# Substitutions in an antibody against a Fusibacter ACT domain

The antibody covers two stretches of an ACT domain-containing protein from Fusibacter. One is a helical face with basic and nonpolar side chains, plus a nearby loop. The other is a helix end running into a loop.

Target: MLRKIYASTDYGVHSLIKVVATLRRKEFDVVGVNMNCFDEDRADICITLREKEKLNAEYAKYQLEKIIDIQNITIDGGEN

Starting antibody Fv: VH: QVQLVQSGAEVKKPGASVKVSCKASGYTSTSSTISWVRQAPGQGLEWMGVINSSGKTIYAQKLQGRVTMTTDTSTSTAYMELRSLRSDDTAVYYCARKDGVPLEVWGQGTTVTVSS VL: DIQMTQSPSSLSASVGDRVTITCRASEDVVYFLSWYQQKPGKAPKLLIYAASNLATGVPSRFSGSGSGTDFTLTISSLQPEDFATYYCQQSFEGFTFGQGTKLEIK

Co-folded model of the target and the binder:
């Protein structure tokens, strides 16, 4: 099942590197990565995951919250 | 050029709390991350925690539950409160700002002495 | 928290010597590693960021290298003003410091 995780950053591509390194280290199945820059530092990040039992979007969000460089982490279909 | 000016020295008793302020002055208040670092007499640097421009905090495991970091954007001031003080909390407390590069700007330090 | 281990803890060297200080992270920090210089009674000063980038105003005799878990600070020709304590610091997850390396000039 594919899930999308969204976050914002003020630290540009350096933040994306931390996000991907964290998810790879924890063995998440990352199948898509997008970053849309507003300027040199500000960007929106979207990660697409193929979920496995315990390696789901909620657990990925928990891991990404440990990165100070990103904020406003949300999951597609997480409302309601 | 950004400068960080910290509040003055404090003397506290065990069990009390201390709140240290760190005011940014100079060049504009763009998004920034403030880290707090302490140094006990004759010891190395110890990271305490960090707060970003959104108010998100991450604390060192050793201090979890005893420390609170906040900011007041209207005064460009960051605060660090350490509760339930012990004698081994005696240290110089620094604020440092990440502004593009990690911890490039440091405050002058605030000496906190905890004595019975 | 990611732990940082520096080696050596202290070092004596002569003016003109090449000095090398190492830092090991308990987990892969990619390139998120900085080096600081601290003189007695002063706040630390940033020397190197992102493993190998020289901070503004830092003399070119300072250099950094490494990635992942193993990092090195090198002073190519030691000067009298380089007497200080040096710290590595990871900024991948938290901002933890090594225990420091005290550099003394003979």
């Amino acid at each position: 099942m594919l899930r999308k995780i969204y976050a914002s950053t003020d630290y540009g591509v350096h933040s994306l590197i931390k996000v991907v390194a964290t998810l790879r280290r924890k063995e998440f199945d990352v199948v898509g990565v997008n970053m849309n820059c507003f300027d040199e530092d500000r960007a929106d990040i979207c990660i697409t995951l193929r979920e496995k039992e315990k390696l789901n979007a909620e657990y990925a969000k928990y891991q990404l919250e440990k990165i100070i460089d990103i904020q406003n982490i949300t999951i597609d279909g997480g409302e309601n | 050029q950004v400068q960080l000016v910290q509040s003055g020295a404090e003397v506290k008793k065990p069990g009390a709390s201390v709140k240290v302020s760190c005011k940014a002055s100079g060049y504009t208040s763009t998004s920034s991350t403030i880290s707090w670092v302490r140094q006990a007499p004759g010891q190395g640097l110890e990271w305490m925690g960090v707060i970003n421009s959104s108010g998100k905090t991450i604390y060192a495991q050793k201090l979890q539950g005893r420390v609170t970091m906040t900011t007041d954007t209207s005064t460009s001031t960051a605060y660090m409160e350490l509760r339930s003080l012990r004698s081994d909390d005696t240290a110089v407390y620094y604020c440092a700002r990440k502004d593009g590069v990690p911890l490039e700007v440091w405050g002058q330090g605030t000496t906190v002495t905890v004595s019975s | 928290d990611i732990q940082m281990t520096q080696s050596p803890s202290s070092l004596s060297a002569s003016v003109g010597d090449r000095v090398t200080i190492t830092c090991r992270a308990s987990e892969d920090v990619v390139y998120f590693l900085s080096w600081y210089q601290q003189k007695p009674g002063k706040a630390p000063k940033l020397l190197i960021y992102a493993a190998s980038n020289l901070a503004t105003g830092v003399p070119s005799r300072f250099s950094g290298s490494g990635s992942g878990t193993d990092f090195t600070l090198t002073i190519s020709s030691l000067q009298p003003e380089d007497f200080a304590t040096y710290y590595c610091q990871q900024s991948f997850e938290g901002f933890t410091f090594g225990q420091g390396t005290k550099l003394e000039i003979k």

All structures and binding outcomes here are computed and would need experimental confirmation. Numbering is sequential along each chain. Each trial is compared with the working design, the best so far.

## Trial 1: light-chain valine 30 to alanine and phenylalanine 92 to tyrosine

Q: Would this pair tighten or loosen the modelled grip?

A: Loosen it greatly. In CDR-L3, Tyr92 still lies against target Lys18 and Ala21 and adds hydrogen bonds, including to Thr22. In CDR-L1, Ala30 loses valine's faint contact with target Ile17 and Ala21. These contacts do not explain so large a drop.

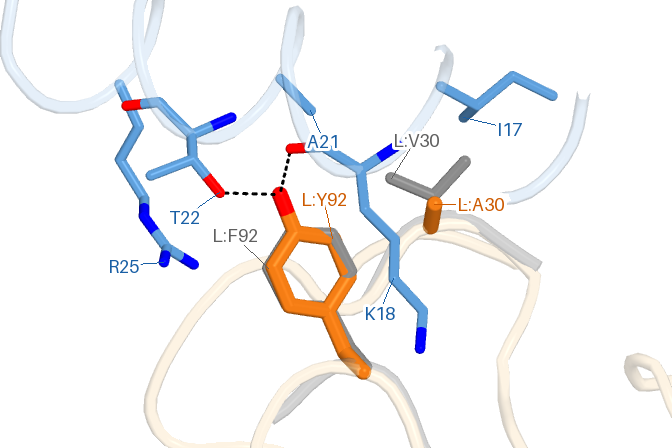
Light-chain phenylalanine 92 to tyrosine and valine 30 to alanine near target Ile17, Lys18, Ala21 and Thr22, with old side chains gray, new ones orange and target residues blue. The close-ups each come from a single predicted structure, whose polar contacts are dashed; the text follows the consensus of the predictions, so the two can differ.

## Trial 2: heavy-chain asparagine 52 to isoleucine and isoleucine 58 to arginine

Q: Which predicted tag fits: better, worse or tie?

A: Worse. In CDR-H2, Ile52 cannot make asparagine's hydrogen bond to the target Ile68 backbone and meets Tyr11 instead. Arg58 trades packing against target Lys66 and Ile68 for a bond to the Lys66 backbone. Uncovering nonpolar Ile68 may be the cost.

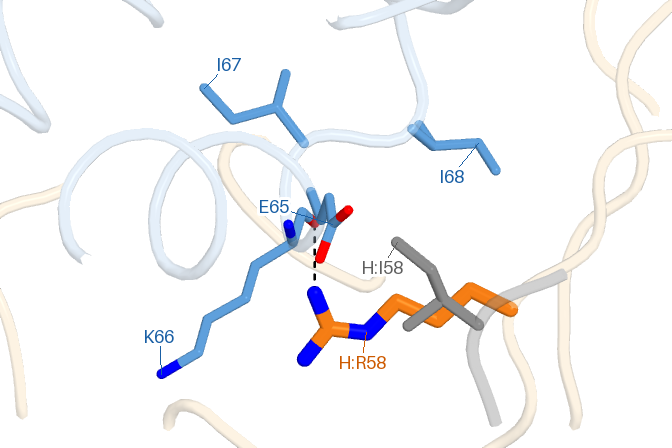
Heavy-chain isoleucine 58 to arginine near target Lys66 and Ile68.

## Trial 3: heavy-chain lysine 98 to tyrosine and light-chain tyrosine 31 to phenylalanine

Q: Is this a predicted upgrade?

A: Yes, an upgrade, and both substitutions enter the working design. In CDR-H3, Lys98 forms a salt bridge with target Asp69 but sits near positively charged Lys18. Neutral Tyr98 hydrogen-bonds to both and keeps the Tyr11 contact, plausibly relieving repulsion. In CDR-L1, Phe31 keeps target Ile17 but loses His14. Neither substitution is tested alone.

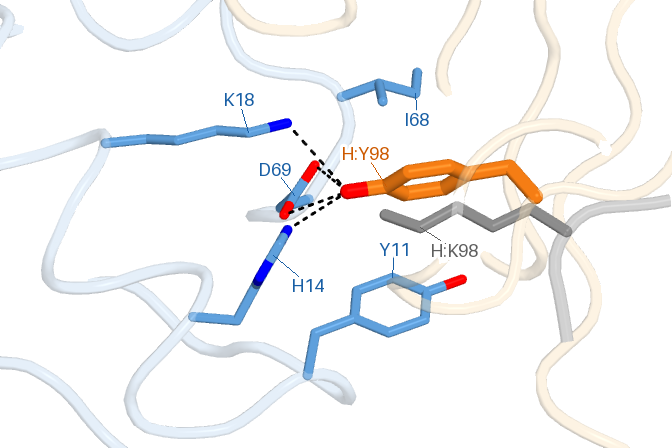
Heavy-chain lysine 98 to tyrosine near target Tyr11, Lys18 and Asp69.

## Trial 4: heavy-chain tyrosine 98 to asparagine and light-chain phenylalanine 92 to glycine

Q: Should the computed grip tighten or loosen?

A: Loosen, by a lot. Asn98 holds none of tyrosine's contacts steadily. Gly92 gives up target Lys18, Ala21 and Arg25, and only grazes Thr22. Removing both rings probably leaves the interface poorly filled.

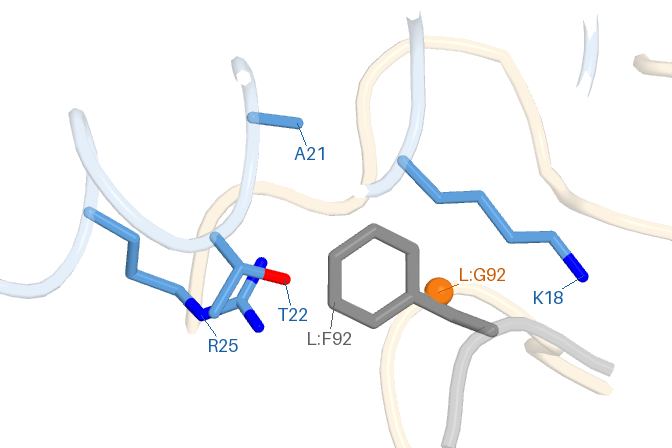
Light-chain phenylalanine 92 to glycine near target Lys18, Ala21, Thr22 and Arg25.

## Trial 5: heavy-chain asparagine 52 to histidine and light-chain glutamate 27 to serine

Q: Better, worse or tie in the prediction?

A: Tie, so the working design stands. His52 loses the bond to the target Ile68 backbone but stays against that residue, touches Gln71 and hydrogen-bonds to Asp10. In CDR-L1, Ser27 forfeits the salt bridge with target Arg25. Gains and losses may cancel.

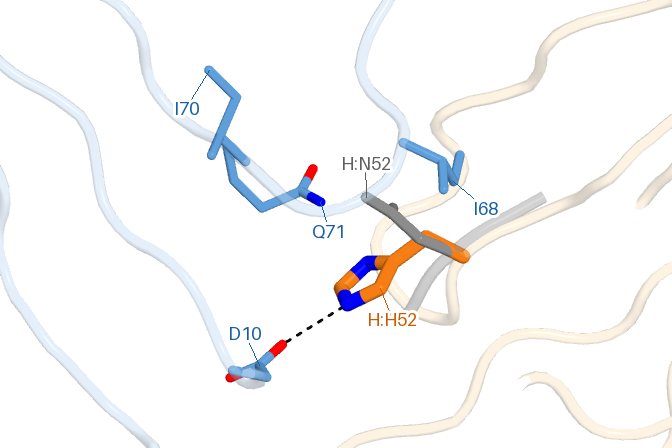
Heavy-chain asparagine 52 to histidine near target Asp10, Ile68 and Gln71.

## Trial 6: heavy-chain threonine 33 to leucine and asparagine 52 to tryptophan

Q: Does the model see an upgrade?

A: No, a large downgrade. Both new side chains rest against target Ile68, but CDR-H1 position 33 loses its hydrogen bond to target Tyr11, and position 52 its bond to the Ile68 backbone. Heavy-chain Ser54 and Lys56 also lose contacts, perhaps because the added bulk displaces CDR-H2.

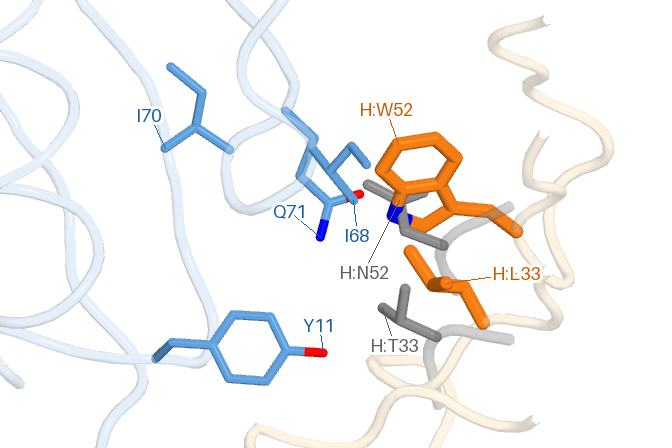
Heavy-chain asparagine 52 to tryptophan and threonine 33 to leucine near target Tyr11 and Ile68.

## Trial 7: heavy-chain tyrosine 98 to proline and light-chain glutamate 27 to tyrosine

Q: Is a tighter or looser grip expected?

A: Much looser. Pro98 cannot reproduce the hydrogen bonds to target Lys18 and Asp69, and scarcely reaches Tyr11. Tyr27 lies against target Arg25 without a salt bridge. Losing that bridge is tolerated in trial 5, so proline is the likelier cause.

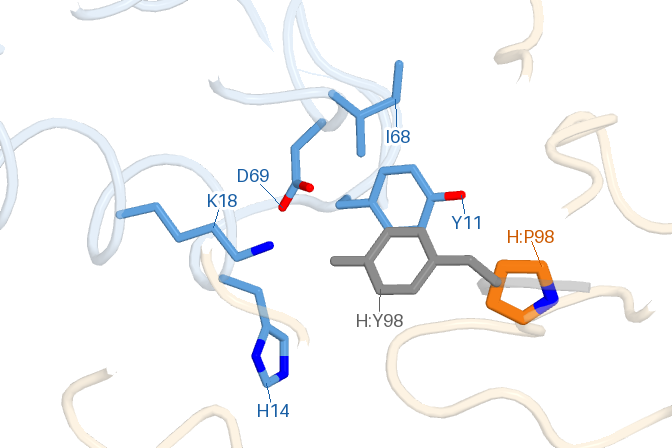
Heavy-chain tyrosine 98 to proline near target Tyr11, Lys18 and Asp69.

## Trial 8: heavy-chain tyrosine 98 to phenylalanine and light-chain glycine 94 to tyrosine

Q: Tag the computed result: better, worse or tie?

A: Worse, by far. Phe98 keeps target Tyr11 but, lacking a hydroxyl, loses the bonds to Lys18 and Asp69. In CDR-L3, Tyr94 presses against target Lys66, which glycine only brushes. The hydroxyl looks important, though replacing flexible glycine could also hurt.

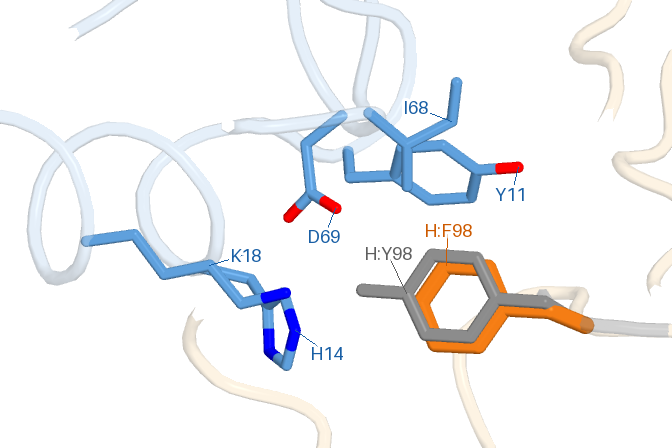
Heavy-chain tyrosine 98 to phenylalanine near target Tyr11, Lys18 and Asp69.

## Trial 9: heavy-chain serine 31 to asparagine and isoleucine 58 to aspartate

Q: Is this pair an expected upgrade?

A: No, a downgrade. In CDR-H1, Asn31 touches target Asp10 without serine's hydrogen bond. Asp58 makes only marginal contact with target Lys66 and Ile68. A short, charged side chain probably suits this nonpolar contact poorly, despite the nearby lysine.

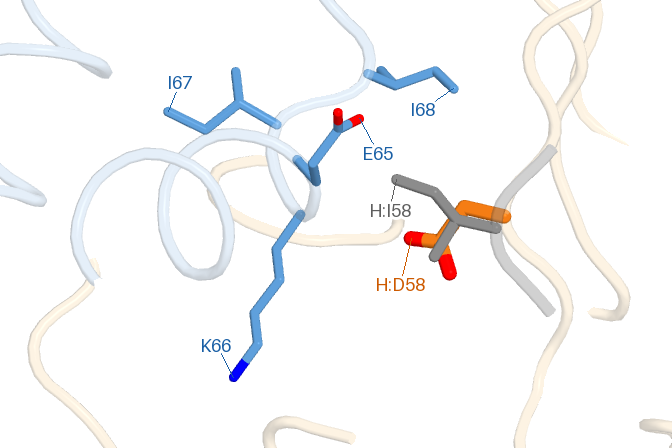
Heavy-chain isoleucine 58 to aspartate near target Lys66 and Ile68.

## Trial 10: heavy-chain valine 50 to phenylalanine and lysine 56 to tyrosine

Q: Would the predicted hold tighten or loosen?

A: Loosen sharply. In the working design's CDR-H2, Val50 touches target Ile68, while Lys56 pairs with target Glu65 and hydrogen-bonds to the backbone of Glu65, Ile67 and Ile70. The variant cannot be placed reliably on the target, so crowding by the rings is only a guess.

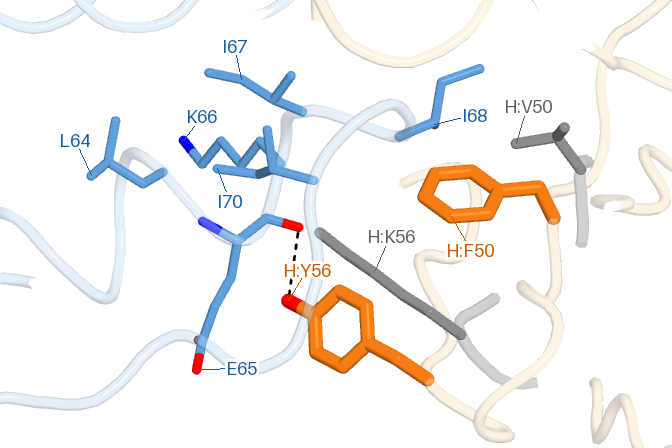
Heavy-chain lysine 56 to tyrosine and valine 50 to phenylalanine near target Glu65, Ile67, Ile68 and Ile70.

## Trial 11: heavy-chain aspartate 99 to glutamate and light-chain phenylalanine 31 to tyrosine

Q: Does this variant compute as better, worse or a tie?

A: Better, and both substitutions carry forward. Restored Tyr31 keeps target Ile17 and regains its packing and hydrogen bond with His14, which heavy-chain Val101 now also touches. In CDR-H3, Glu99 merely skims target Tyr11, as aspartate does. The His14 contacts offer the clearest explanation, but Glu99 may contribute.

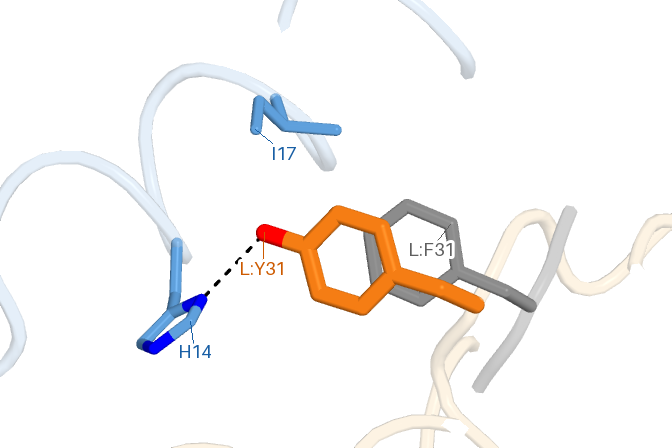
Light-chain phenylalanine 31 to tyrosine near target His14 and Ile17.

## Trial 12: light-chain serine 52 to threonine and alanine 55 to glutamine

Q: Is an upgrade predicted here?

A: No, more of a sidegrade, and neither is kept. These CDR-L2 positions make no lasting target contact before or after, which probably explains the tie.

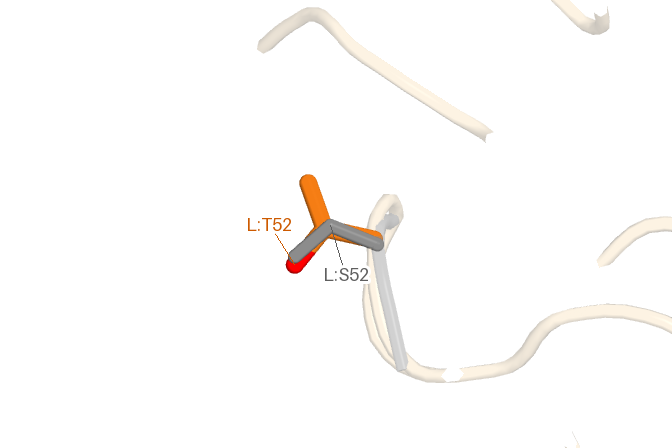
Light-chain serine 52 to threonine, with no target residue close enough to draw.

## Trial 13: heavy-chain lysine 56 to glutamine and isoleucine 58 to leucine

Q: Would these substitutions tighten or loosen the modelled grip?

A: Neither, likely, so the working design stands. Gln56 loses lysine's backbone hydrogen bonds and its salt bridge with target Glu65. Leu58 stays nonpolar but only brushes target Lys66 and Ile68. The contacts do not explain the tie, a warning that a well-connected residue can be replaceable.

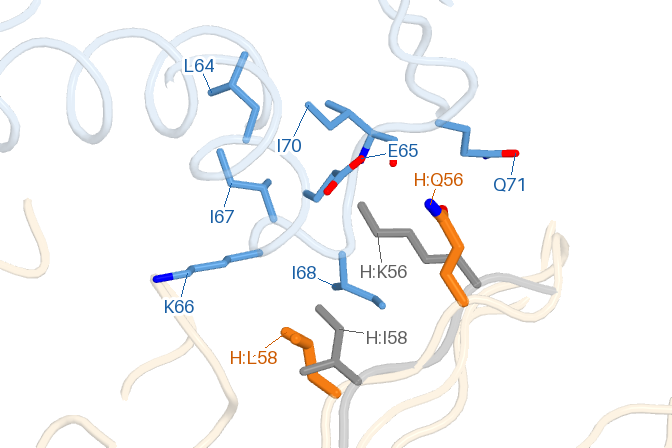
Heavy-chain lysine 56 to glutamine and isoleucine 58 to leucine near target Glu65, Lys66 and Ile68.

## Trial 14: heavy-chain serine 54 to asparagine and light-chain tyrosine 31 to leucine

Q: Which tag does the prediction give: better, worse or tie?

A: Worse. In CDR-H2, Asn54 touches target Gln71 as serine does. Leu31 loses tyrosine's hold on target His14 and Ile17, the likelier cause. Even phenylalanine reaches Ile17, suggesting that a ring matters here.

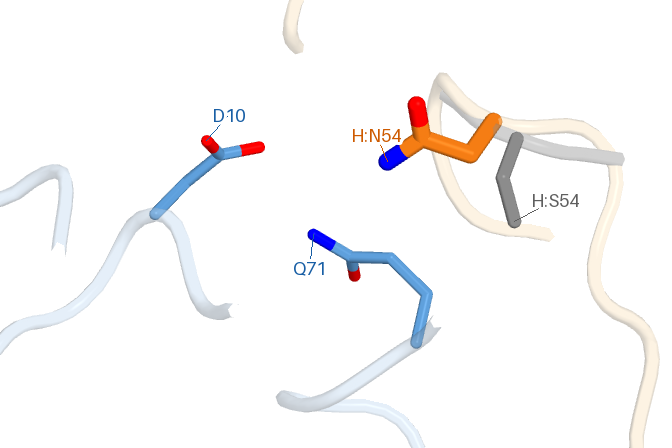
Heavy-chain serine 54 to asparagine near target Asp10 and Gln71.

## Trial 15: heavy-chain tyrosine 98 to arginine and light-chain phenylalanine 32 to leucine

Q: Is this a computed upgrade?

A: No, a steep downgrade. Arg98 forms salt bridges with target Asp10 and Asp69 but loses the Lys18 bond and Ile68 contact. In CDR-L1, Leu32 keeps target Lys18 but drops His14 and Ile17. Lost packing, and perhaps positive charge returning near Lys18, may outweigh the bridges.

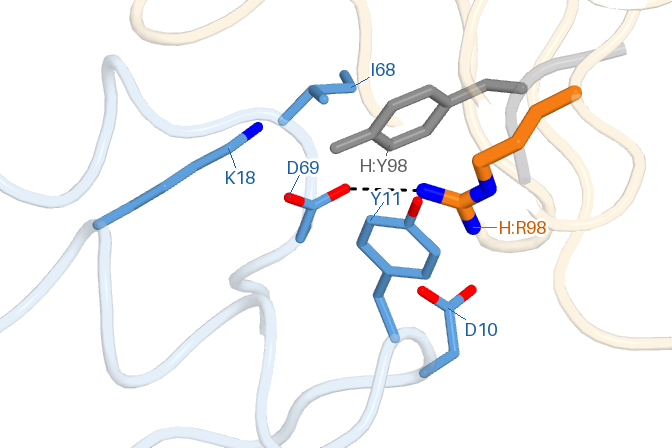
Heavy-chain tyrosine 98 to arginine near target Asp10, Lys18, Ile68 and Asp69.

## Trial 16: light-chain tyrosine 31 to threonine and phenylalanine 32 to tyrosine

Q: Should the predicted grip tighten or loosen?

A: Loosen. Tyr32 preserves phenylalanine's contacts and adds a hydrogen bond to the target His14 backbone. Small Thr31, however, loses target His14 and Ile17, and the added bond apparently cannot compensate.

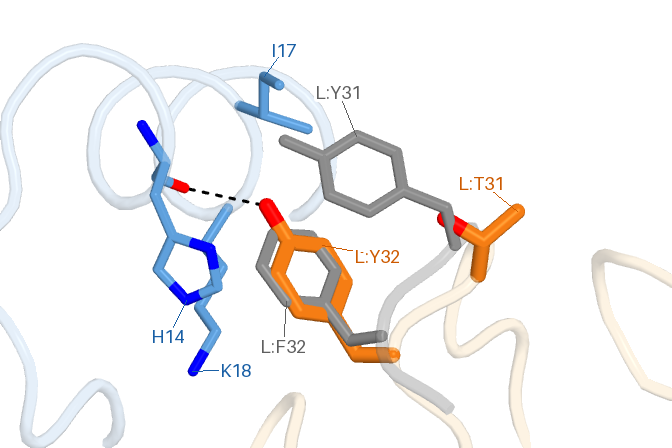
Light-chain phenylalanine 32 to tyrosine and tyrosine 31 to threonine near target His14, Ile17 and Lys18.

## The final design

The best design comes from trial 11 and is predicted to improve on the start, with a confidently modelled interface. It carries heavy-chain lysine 98 to tyrosine and aspartate 99 to glutamate, while the light chain is back to its starting sequence.

Final design: VH: QVQLVQSGAEVKKPGASVKVSCKASGYTSTSSTISWVRQAPGQGLEWMGVINSSGKTIYAQKLQGRVTMTTDTSTSTAYMELRSLRSDDTAVYYCARYEGVPLEVWGQGTTVTVSS VL: DIQMTQSPSSLSASVGDRVTITCRASEDVVYFLSWYQQKPGKAPKLLIYAASNLATGVPSRFSGSGSGTDFTLTISSLQPEDFATYYCQQSFEGFTFGQGTKLEIK

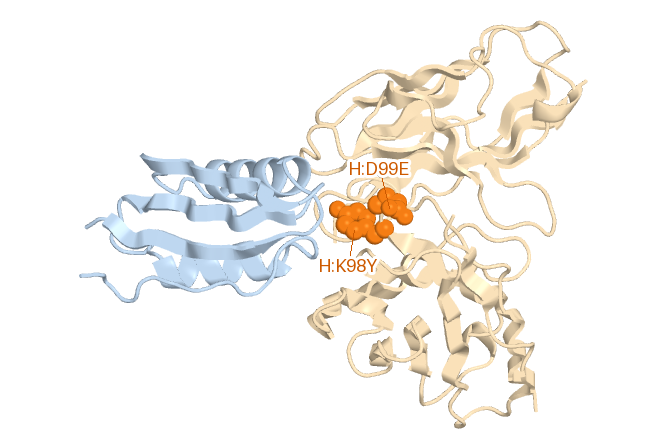
The final complex, with the target pale blue, the binder pale orange and side chains that differ from the start as orange spheres.

## What this target wants

Because the substitutions come in pairs, single-position preferences are inferences. The predictions favor tyrosine at heavy-chain 98, with its ring against target Tyr11 and its hydroxyl bonding to Lys18 and Asp69. They also favor aromatic cover for the target helix: light-chain Tyr31 and Phe32 at His14 and Ile17, and light-chain Phe92 at Lys18 and Ala21.

Around target Ile68, they favor modest nonpolar side chains at heavy-chain 50 and 58, and asparagine or histidine at 52. Small hydroxyl-bearing residues at heavy-chain 31 and 33 suit target Asp10 and Tyr11. The salt bridges from light-chain Glu27 and heavy-chain Lys56 appear replaceable.

The predictions discourage replacing heavy-chain Tyr98, shrinking the light-chain rings, charging heavy-chain 58 or crowding CDR-H2 with large rings. Extra hydrogen bonds or salt bridges alone do not ensure better predicted binding.